# Editing an antibody against a Bacteroidota glutaminyl-tRNA synthetase

A histidine set among aspartates marks the site where this antibody Fv was modelled on its target, a Bacteroidota glutaminyl-tRNA synthetase (possibly a single domain of it). All structures and binding effects here were predicted by computation, and experiments might show otherwise.

Target: MKQLLLTLLSVASFSLNAQESPKPLKLDQNKKVIEVLASCGSCNFKMKVPGCPLAIKMDDKFYLVEGTKIDDHGDAHADDGFCNAIKKAKVQGSIEGERFKVTYFEIIKEGPKK

Starting antibody: VH: EVQLVQSGAEVKKPGASVKVSCKASGYTFTNHAMYWVRQAPGQGLEWIGEIIIALLLTNFNEKFKSRATLTVDTSTSTAYLELSSLRSEDTAVYYCARNLFLTYWGQGTLVTVSS VL: DIQMTQSPSSLSASVGDRVTITCKASQNIDDMLAWFQQKPGKAPKGLIYSASKLQSGVPSRFSGSGSGTDFTLTISSLQPEDFATYYCQQVDTLPFTFGQGTKVEIK

Predicted structure:
């Protein structure tokens, strides 16, 4: 029902653009968590893609991320943003072609600096 | 506080090599790329190259590609630029910098190449 | 390589003046441009990133504008500490090239 309403309303009504926010990404305790490297796909992973899309490196392959955007995680070009940093992340989701559709995405906070 | 502390000044003869160090502190070293820039006396800034430390991936300005090497020692959080087959034109201050937009800079290392 | 051309190469100005420096890229670089200030004997200091965003600790009299190929650094009221050389740099396409610099001198 939510996705049907979101699809119909977003096409038909620009002045109303229902801000049908997707549900927050939430850890599914019953599914495997994968540790990956996350960063800007173009800036740090050197993928041949326009702009600065969020990407992950998993098992020596790169995937563009769907389900969360790079700007959801702060200013990508600021000091510790994803255009300046490669960070570890915990993810759940599925590979679909050259994309990884996340259902959970959590940046791993590192311990004390060396 | 992010700090980049470089090795001291060097005097070299033409044909020699130089290795400049850049010790990083105040952040997780492998999370960020390191960039190298130089400036000849009285001249502008020249981009040398980058190392994406988490990937050990390097890219160079073509001008330097045959003579420059970028390496890191993650156990000491130190990046290195090595430039070989030095010429008098390589006399410059060499800088390390962090972030794509070069937010943090080392203090610079003067390399003088003279006979 | 993307050529970055700054104008003017040098200028003389008085304290309180509005100063405008331009930077032109030889091809579209979107907003992937930085501005730097450098005083003699010192490392460069970042002023602006992403064409218009102010680096932390930089006074608000500095501003950047532009996108595509034409970019401007503006100092709204020049202060004594602003006499320096200014550089632009594109970070869109490797190698990440700098402009030739603009020296701002006291009149």
């Amino acid at each position: 029902m939510k996705q049907l309403l979101l699809t119909l309303l977003s096409v038909a009504s620009f002045s109303l653009n229902a801000q049908e926010s997707p549900k927050p990404l939430k850890l599914d305790q019953n599914k495997k968590v994968i540790e990956v490297l996350a960063s800007c796909g173009s800036c740090n992973f050197k993928m041949k893609v326009p702009g600065c899309p969020l990407a992950i490196k998993m098992d020596d392959k790169f995937y563009l991320v769907e389900g969360t955007k790079i700007d959801d995680h702060g200013d990508a070009h600021a000091d510790d943003g994803f255009c300046n940093a490669i960070k570890k992340a915990k993810v759940q989701g599925s590979i679909e072609g050259e994309r990884f559709k996340v259902t959970y995405f959590e940046i791993i906070k590192e311990g004390p600096k060396k | 506080e992010v700090q980049l502390v470089q090795s001291g000044a060097e005097v070299k003869k033409p044909g020699a090599s130089v290795k400049v160090s850049c010790k990083a502190s105040g952040y997780t070293f492998t999370n960020h790329a390191m960039y190298w820039v130089r400036q000849a006396p009285g001249q502008g800034l020249e981009w040398i190259g980058e190392i994406i430390i988490a990937l050990l991936l390097t890219n160079f300005n073509e001008k330097f590609k045959s003579r420059a090497t970028l390496t890191v020692d993650t156990s000491t959080s130190t990046a290195y630029l090595e430039l070989s087959s030095l010429r008098s034109e390589d006399t410059a201050v060499y800088y390390c910098a962090r972030n794509l937009f070069l937010t943090y800079w080392g203090q610079g290392t003067l390399v003088t190449v003279s006979s | 390589d993307i050529q970055m051309t700054q104008s003017p190469s040098s200028l003389s100005a008085s304290v309180g003046d509005r100063v405008t420096i331009t930077c032109k890229a030889s091809q579209n670089i979107d907003d992937m441009l930085a501005w730097f200030q450098q005083k003699p004997g010192k490392a460069p200091k970042g002023l602006i990133y992403s064409a218009s965003k102010l680096q932390s600790g930089v006074p608000s009299r500095f501003s950047g504008s532009g996108s595509g190929t034409d970019f401007t650094l503006t100092i709204s009221s020049l202060q004594p500490e602003d006499f320096a050389t200014y550089y632009c740099q594109q970070v869109d396409t490797l190698p990440f090239t700098f402009g030739q610099g603009t020296k701002v001198e006291i009149k």

The prefixes H: and L: denote the antibody's heavy and light chains, and unprefixed residue numbers belong to the target. Numbering is sequential along each chain.

Initially, CDR-H1 lay by Asn84 to Ile86, CDR-H2 by Phe45 and Lys46, CDR-H3 by His77, Asp79 and Asn84, and the light chain by Asp75 to Ala78. Each round was compared with the current lead, the best design up to that point.

## Round 1: H:His32Tyr and H:Ala54Leu

The variant with tyrosine in place of H:His32 and leucine in place of H:Ala54 gained predicted affinity and became the current lead. Tyrosine gave up histidine's hydrogen bonds to Asp80 and the Asn84 backbone, resting instead against Asn84 and Ala85. Leucine kept alanine's contact with Ile86 and also reached Leu37. Extra nonpolar burial may have outweighed the lost bonds.

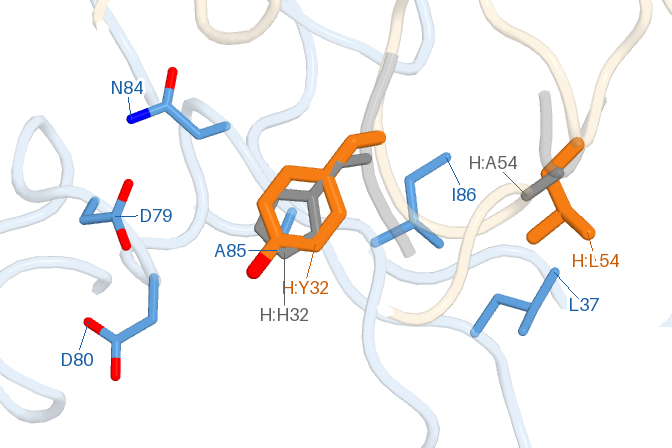
H:His32Tyr and H:Ala54Leu near Leu37, Asn84, Ala85 and Ile86, with old side chains gray, new ones orange and target residues blue. Throughout, dashed lines are the polar contacts of just the one model drawn; only those that persist from model to model count as bonds in the text.

## Round 2: H:Thr28Asn and H:Tyr32Pro

Asparagine in place of H:Thr28, with proline in place of H:Tyr32, was likely a major setback. Asparagine gained a hydrogen bond to Glu110, and proline added contacts with Asn44 and Ile86. However, the backbone-to-backbone bond between H:Asn31 and Ile86 disappeared, as did the salt bridge from H:Arg98 to Asp79. Proline's rigid ring may have distorted CDR-H1.

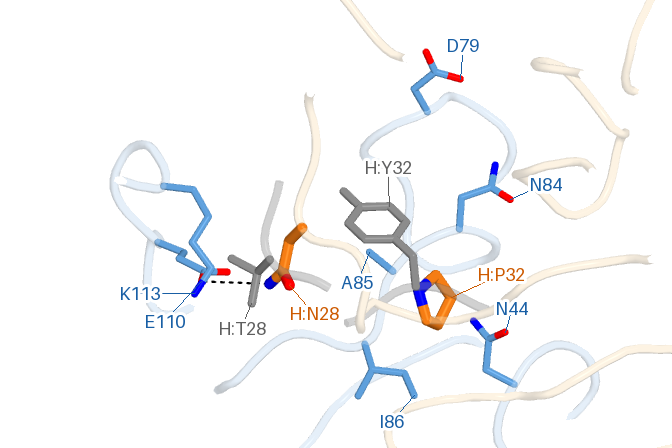
H:Tyr32Pro and H:Thr28Asn with Asn44, Asn84, Ile86 and Glu110.

## Round 3: H:Asn31Ser and L:Tyr49Asn

Serine in place of H:Asn31 and asparagine in place of L:Tyr49 seemed to leave predicted affinity about where it was, so the current lead stayed. Serine preserved the bond to Ile86, which uses only backbone atoms. The light-chain asparagine lost tyrosine's contacts with Asp75, His77 and Ala78, perhaps offset by new packing of H:Tyr32 against Asp80 and H:Leu55 against Ile86.

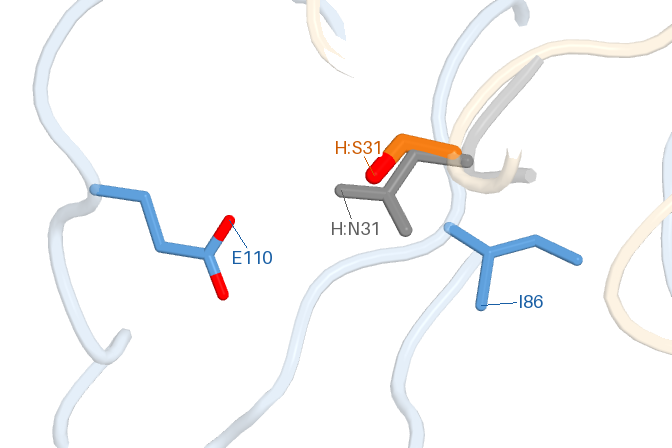
H:Asn31Ser with Ile86 and Glu110.

## Round 4: H:Tyr32His and L:Lys53His

The computed effect of histidine in place of both H:Tyr32 and L:Lys53 was strongly negative. H:His32 recovered its original hydrogen bonds, but L:His53 only grazed Asp75, where lysine had formed a salt bridge. Shorter and mostly uncharged, histidine is a poor substitute in an ion pair, although the reversion may also have cost something.

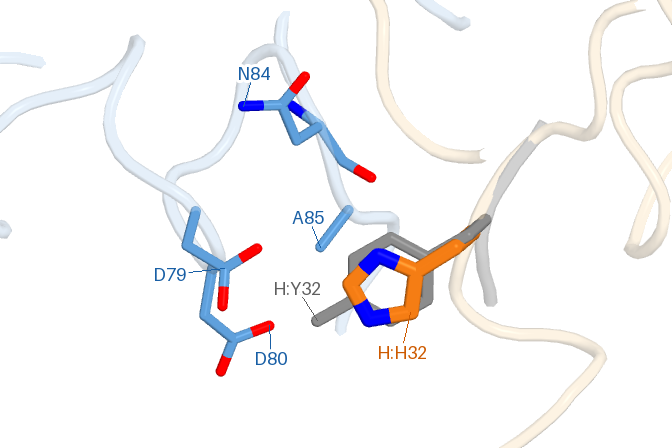
H:Tyr32His with Asp80, Asn84 and Ala85.

## Round 5: H:Asn31Pro, H:Tyr32Pro and H:Ile52Val

The variant with prolines in place of H:Asn31 and H:Tyr32 and valine in place of H:Ile52 lost much predicted affinity. H:Pro32 again reached Asn44 and Ile86, but H:Pro31 lost the backbone bond to Ile86. Valine, a carbon smaller than isoleucine, merely brushed Lys46. Both loops appeared to fit less well.

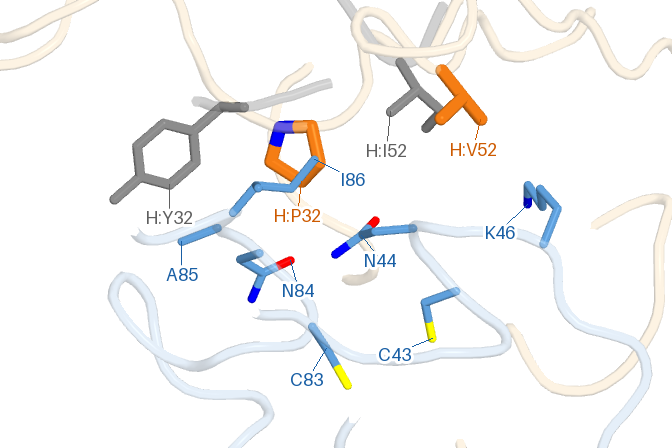
H:Tyr32Pro and H:Ile52Val with Asn44, Lys46, Asn84 and Ile86.

## Round 6: H:Tyr27Glu and H:Tyr32Val

Glutamate in place of H:Tyr27, with valine in place of H:Tyr32, was likely a setback. Glutamate found no lasting partner, not even Lys113, which tyrosine had skimmed. Valine seemed too short to cover Asn84 and Ala85, and the salt bridge from H:Arg98 to Asp79 was also lost.

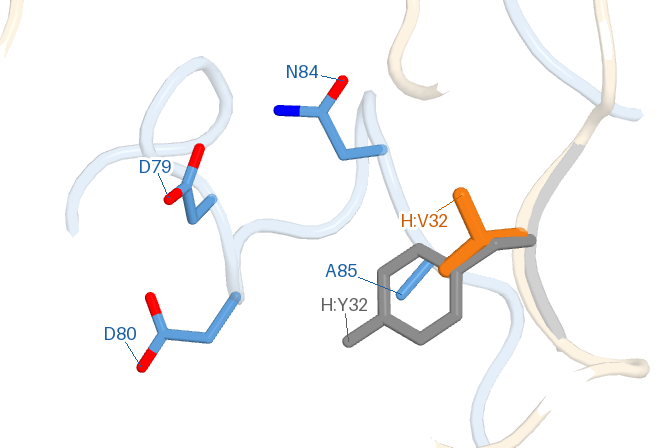
H:Tyr32Val with Asp79, Asn84 and Ala85.

## Round 7: H:Leu55Gln and L:Lys53Arg

It would seem that glutamine in place of H:Leu55 and arginine in place of L:Lys53 left expected affinity far lower. Arginine kept the salt bridge to Asp75. Glutamine traded leucine's packing against Phe45 and Lys57 for a hydrogen bond to Lys57. That trade was the likelier cause, since a polar amide poorly replaces hydrocarbon beside an aromatic ring.

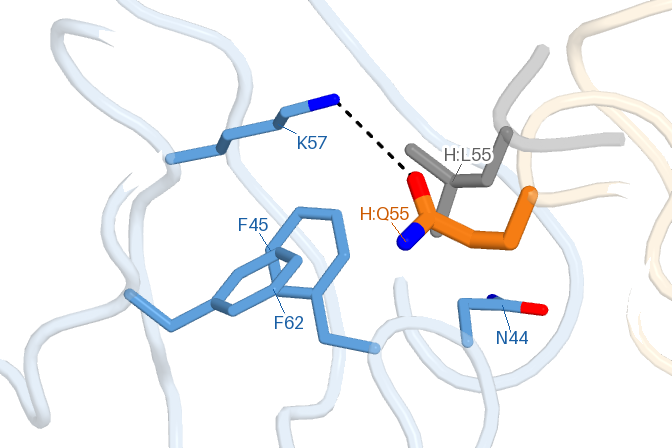
H:Leu55Gln with Phe45, Lys57 and Phe62.

## Round 8: H:Asn31Thr and H:Leu100Arg

The modelled effect of threonine in place of H:Asn31 and arginine in place of H:Leu100 was positive, and this variant became the current lead. Both kept their predecessors' backbone bonds, to Ile86 and Asn84 respectively. Threonine added contact with Ala85, while the long arginine lay against Cys43 and Cys83 without forming a salt bridge. H:Leu55 also reached Ile86, so the gain plausibly came from broader packing.

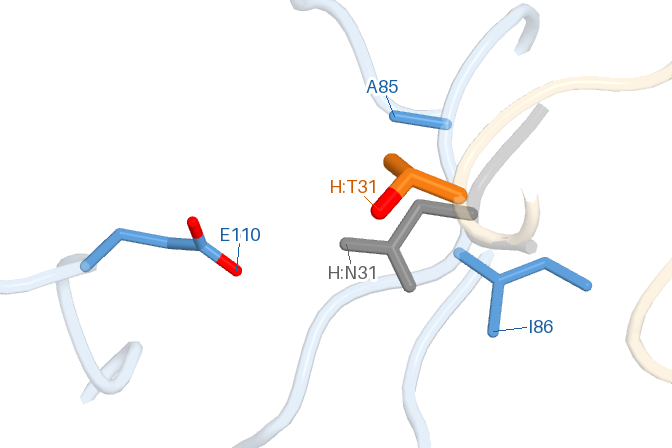
H:Asn31Thr with Ala85 and Ile86.

## Round 9: H:Ile52Gly and H:Leu54Ser

The variant with glycine in place of H:Ile52 and serine in place of H:Leu54 lost predicted affinity. Glycine left Lys46, and serine lost Leu37 while scarcely meeting Ile86. Neighbouring leucines picked up contacts with Phe45 and Phe62, apparently too little to replace the missing hydrophobic bulk.

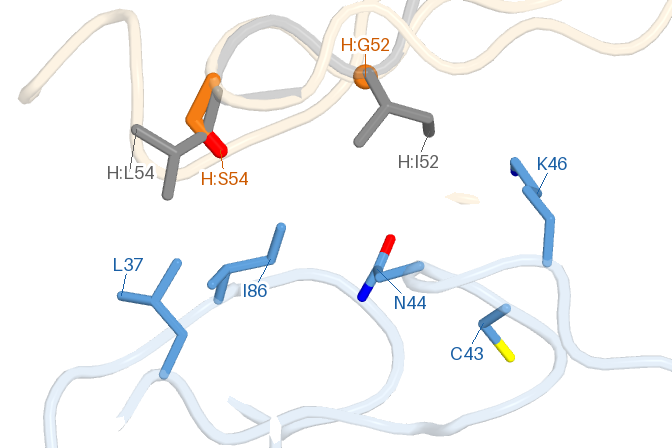
H:Leu54Ser and H:Ile52Gly with Leu37, Lys46 and Ile86.

## Round 10: H:Tyr32Gly and H:Leu55Gly

Glycine in place of both H:Tyr32 and H:Leu55 was likely a severe setback. The complex could not be modelled reliably, so the new contacts were unknown. The edits removed the side chains covering Asn84, Ala85, Phe45, Lys57 and Ile86, and may also have loosened both loops.

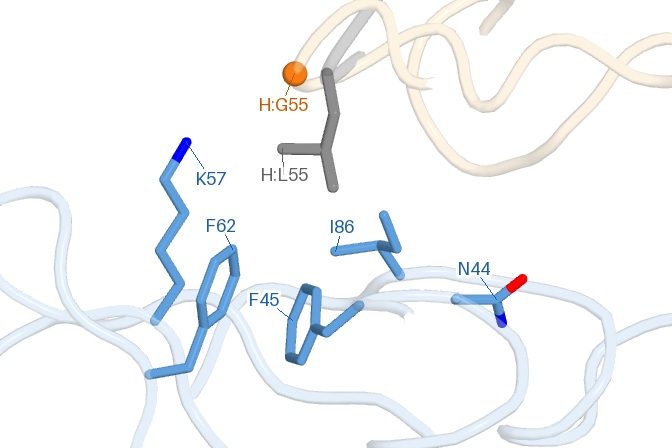
H:Leu55Gly with Phe45, Lys57 and Ile86.

## Round 11: H:Ile52Met and H:Phe101Leu

Methionine in place of H:Ile52 and leucine in place of H:Phe101 appeared to leave predicted affinity much lower. Methionine kept Lys46 and added Asn44. Leucine abandoned phenylalanine's partner, His77, for Ala78 and Asp79, while H:Arg100 lost both Cys43 and its bond to Asn84. The aromatic ring may have been holding CDR-H3 in position.

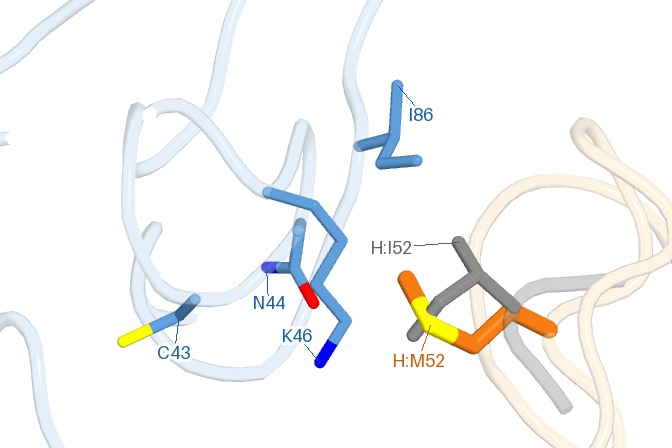
H:Ile52Met with Asn44 and Lys46.

## Round 12: H:Arg100Thr and L:Tyr49His

The computed effect of threonine in place of H:Arg100 and histidine in place of L:Tyr49 was sharply negative. Threonine kept the Asn84 bond but exchanged packing against the cysteines for a hydrogen bond to the Cys83 backbone. Histidine lost tyrosine's bond to Asp75 and hardly reached His77, and the L:Lys53 salt bridge broke too. Losing both links to Asp75 may have compounded the lost packing.

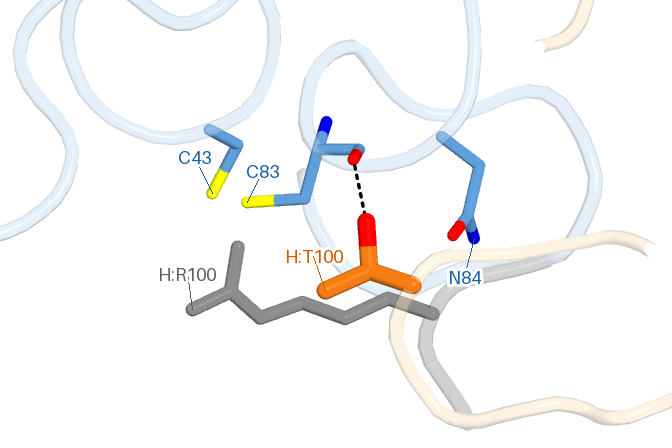
H:Arg100Thr with Cys43, Cys83 and Asn84.

## Round 13: H:Arg100Asp and H:Tyr104Phe

The variant with aspartate in place of H:Arg100 and phenylalanine in place of H:Tyr104 lost a great deal of predicted affinity. No trustworthy binding arrangement emerged. Aspartate presumably brought unwelcome negative charge near the acidic loop, and phenylalanine lacked the hydroxyl with which tyrosine could bond to Asp79.

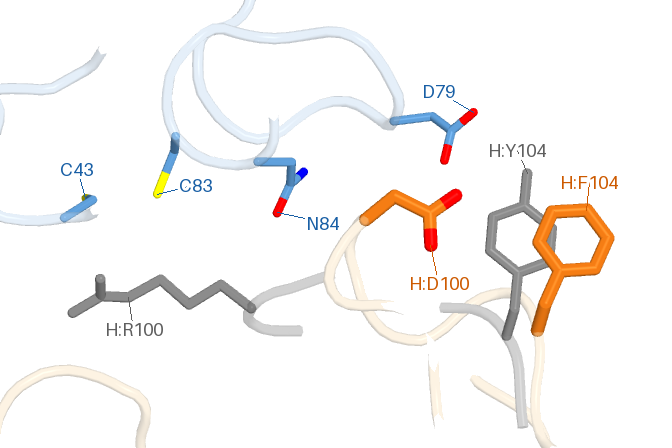
H:Arg100Asp and H:Tyr104Phe laid onto the earlier design's pose, with Cys43, Asp79, Cys83 and Asn84.

## Round 14: H:Thr28Asn, H:Leu57Tyr and L:Val91Gly

Asparagine in place of H:Thr28, tyrosine in place of H:Leu57 and glycine in place of L:Val91 were together likely an improvement, and this variant became the current lead. Asparagine kept a hydrogen bond to Glu110 that threonine had by then acquired, and tyrosine lay against Lys46 as leucine had. Neither residue at L:91 held a target contact, and L:Ser50 lost its bond to His77. The contacts did not explain the gain.

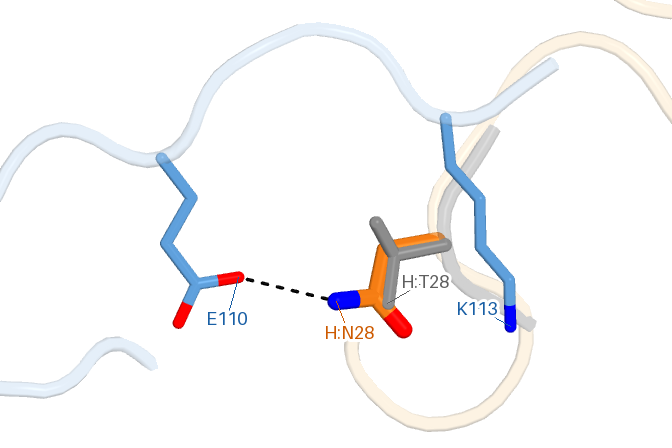
H:Thr28Asn with Glu110 and Lys113.

## Round 15: H:Leu54Gly, H:Asn99Ala and H:Tyr104Trp

It would seem that glycine in place of H:Leu54, alanine in place of H:Asn99 and tryptophan in place of H:Tyr104 left expected affinity lower. Glycine lost Leu37 and Ile86, and alanine stayed against Asn84 but lost the bond to Asp79. Tryptophan still bonded to Asp79 but without tyrosine's packing. Any of these losses could have contributed.

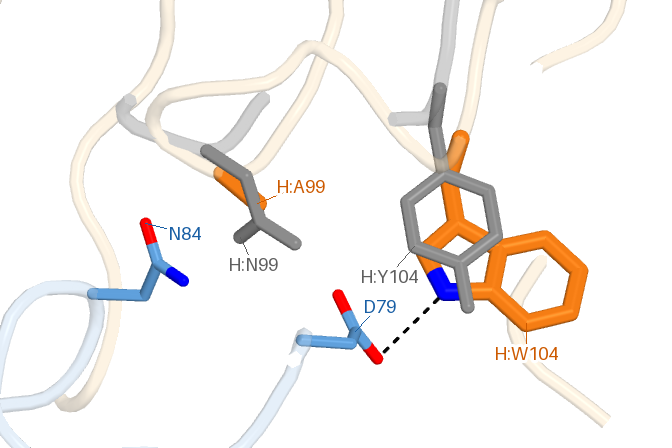
H:Asn99Ala and H:Tyr104Trp with Asp79 and Asn84.

## The resulting design

The best design came from round 14 and carried the edits of rounds 1, 8 and 14. Its interface was modelled with confidence, and its predicted binding was far better than that of the starting antibody.

Final antibody: VH: EVQLVQSGAEVKKPGASVKVSCKASGYNFTTYAMYWVRQAPGQGLEWIGEIIILLLYTNFNEKFKSRATLTVDTSTSTAYLELSSLRSEDTAVYYCARNRFLTYWGQGTLVTVSS VL: DIQMTQSPSSLSASVGDRVTITCKASQNIDDMLAWFQQKPGKAPKGLIYSASKLQSGVPSRFSGSGSGTDFTLTISSLQPEDFATYYCQQGDTLPFTFGQGTKVEIK

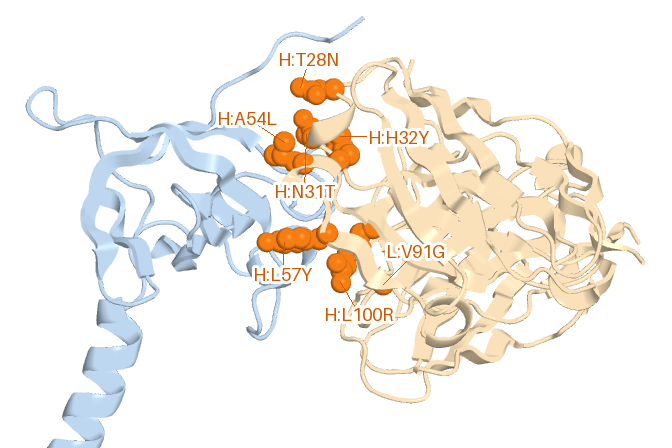
The final complex, with the target pale blue, the antibody pale orange and side chains that differ from the start as orange spheres.

## What the target wants from a binder

Every round combined edits, so preferences at single positions remain inferences. The predictions favored hydrophobic bulk in CDR-H2: H:Ile52 against Lys46, H:Leu54 against Leu37 and Ile86, and H:Leu55 against Phe45. They also favored aromatic rings at H:32, over Asn84 and Ala85, and at H:101, against His77. Threonine at H:31 and arginine at H:100 added packing while preserving backbone bonds to Ile86 and Asn84.

The acidic loop was best met with positive charges and hydrogen-bond donors: H:Arg98, H:Asn99 and H:Tyr104 at Asp79, and L:Lys53 at Asp75, supported by the possibly replaceable L:Tyr49. H:Glu50 paired with Lys46 but was never varied.

The predictions argued against proline in CDR-H1, small or polar replacements for H:Leu54 and H:Leu55, and short polar or acidic residues at H:100. Variants that gained a hydrogen bond while giving up packing repeatedly fared worse.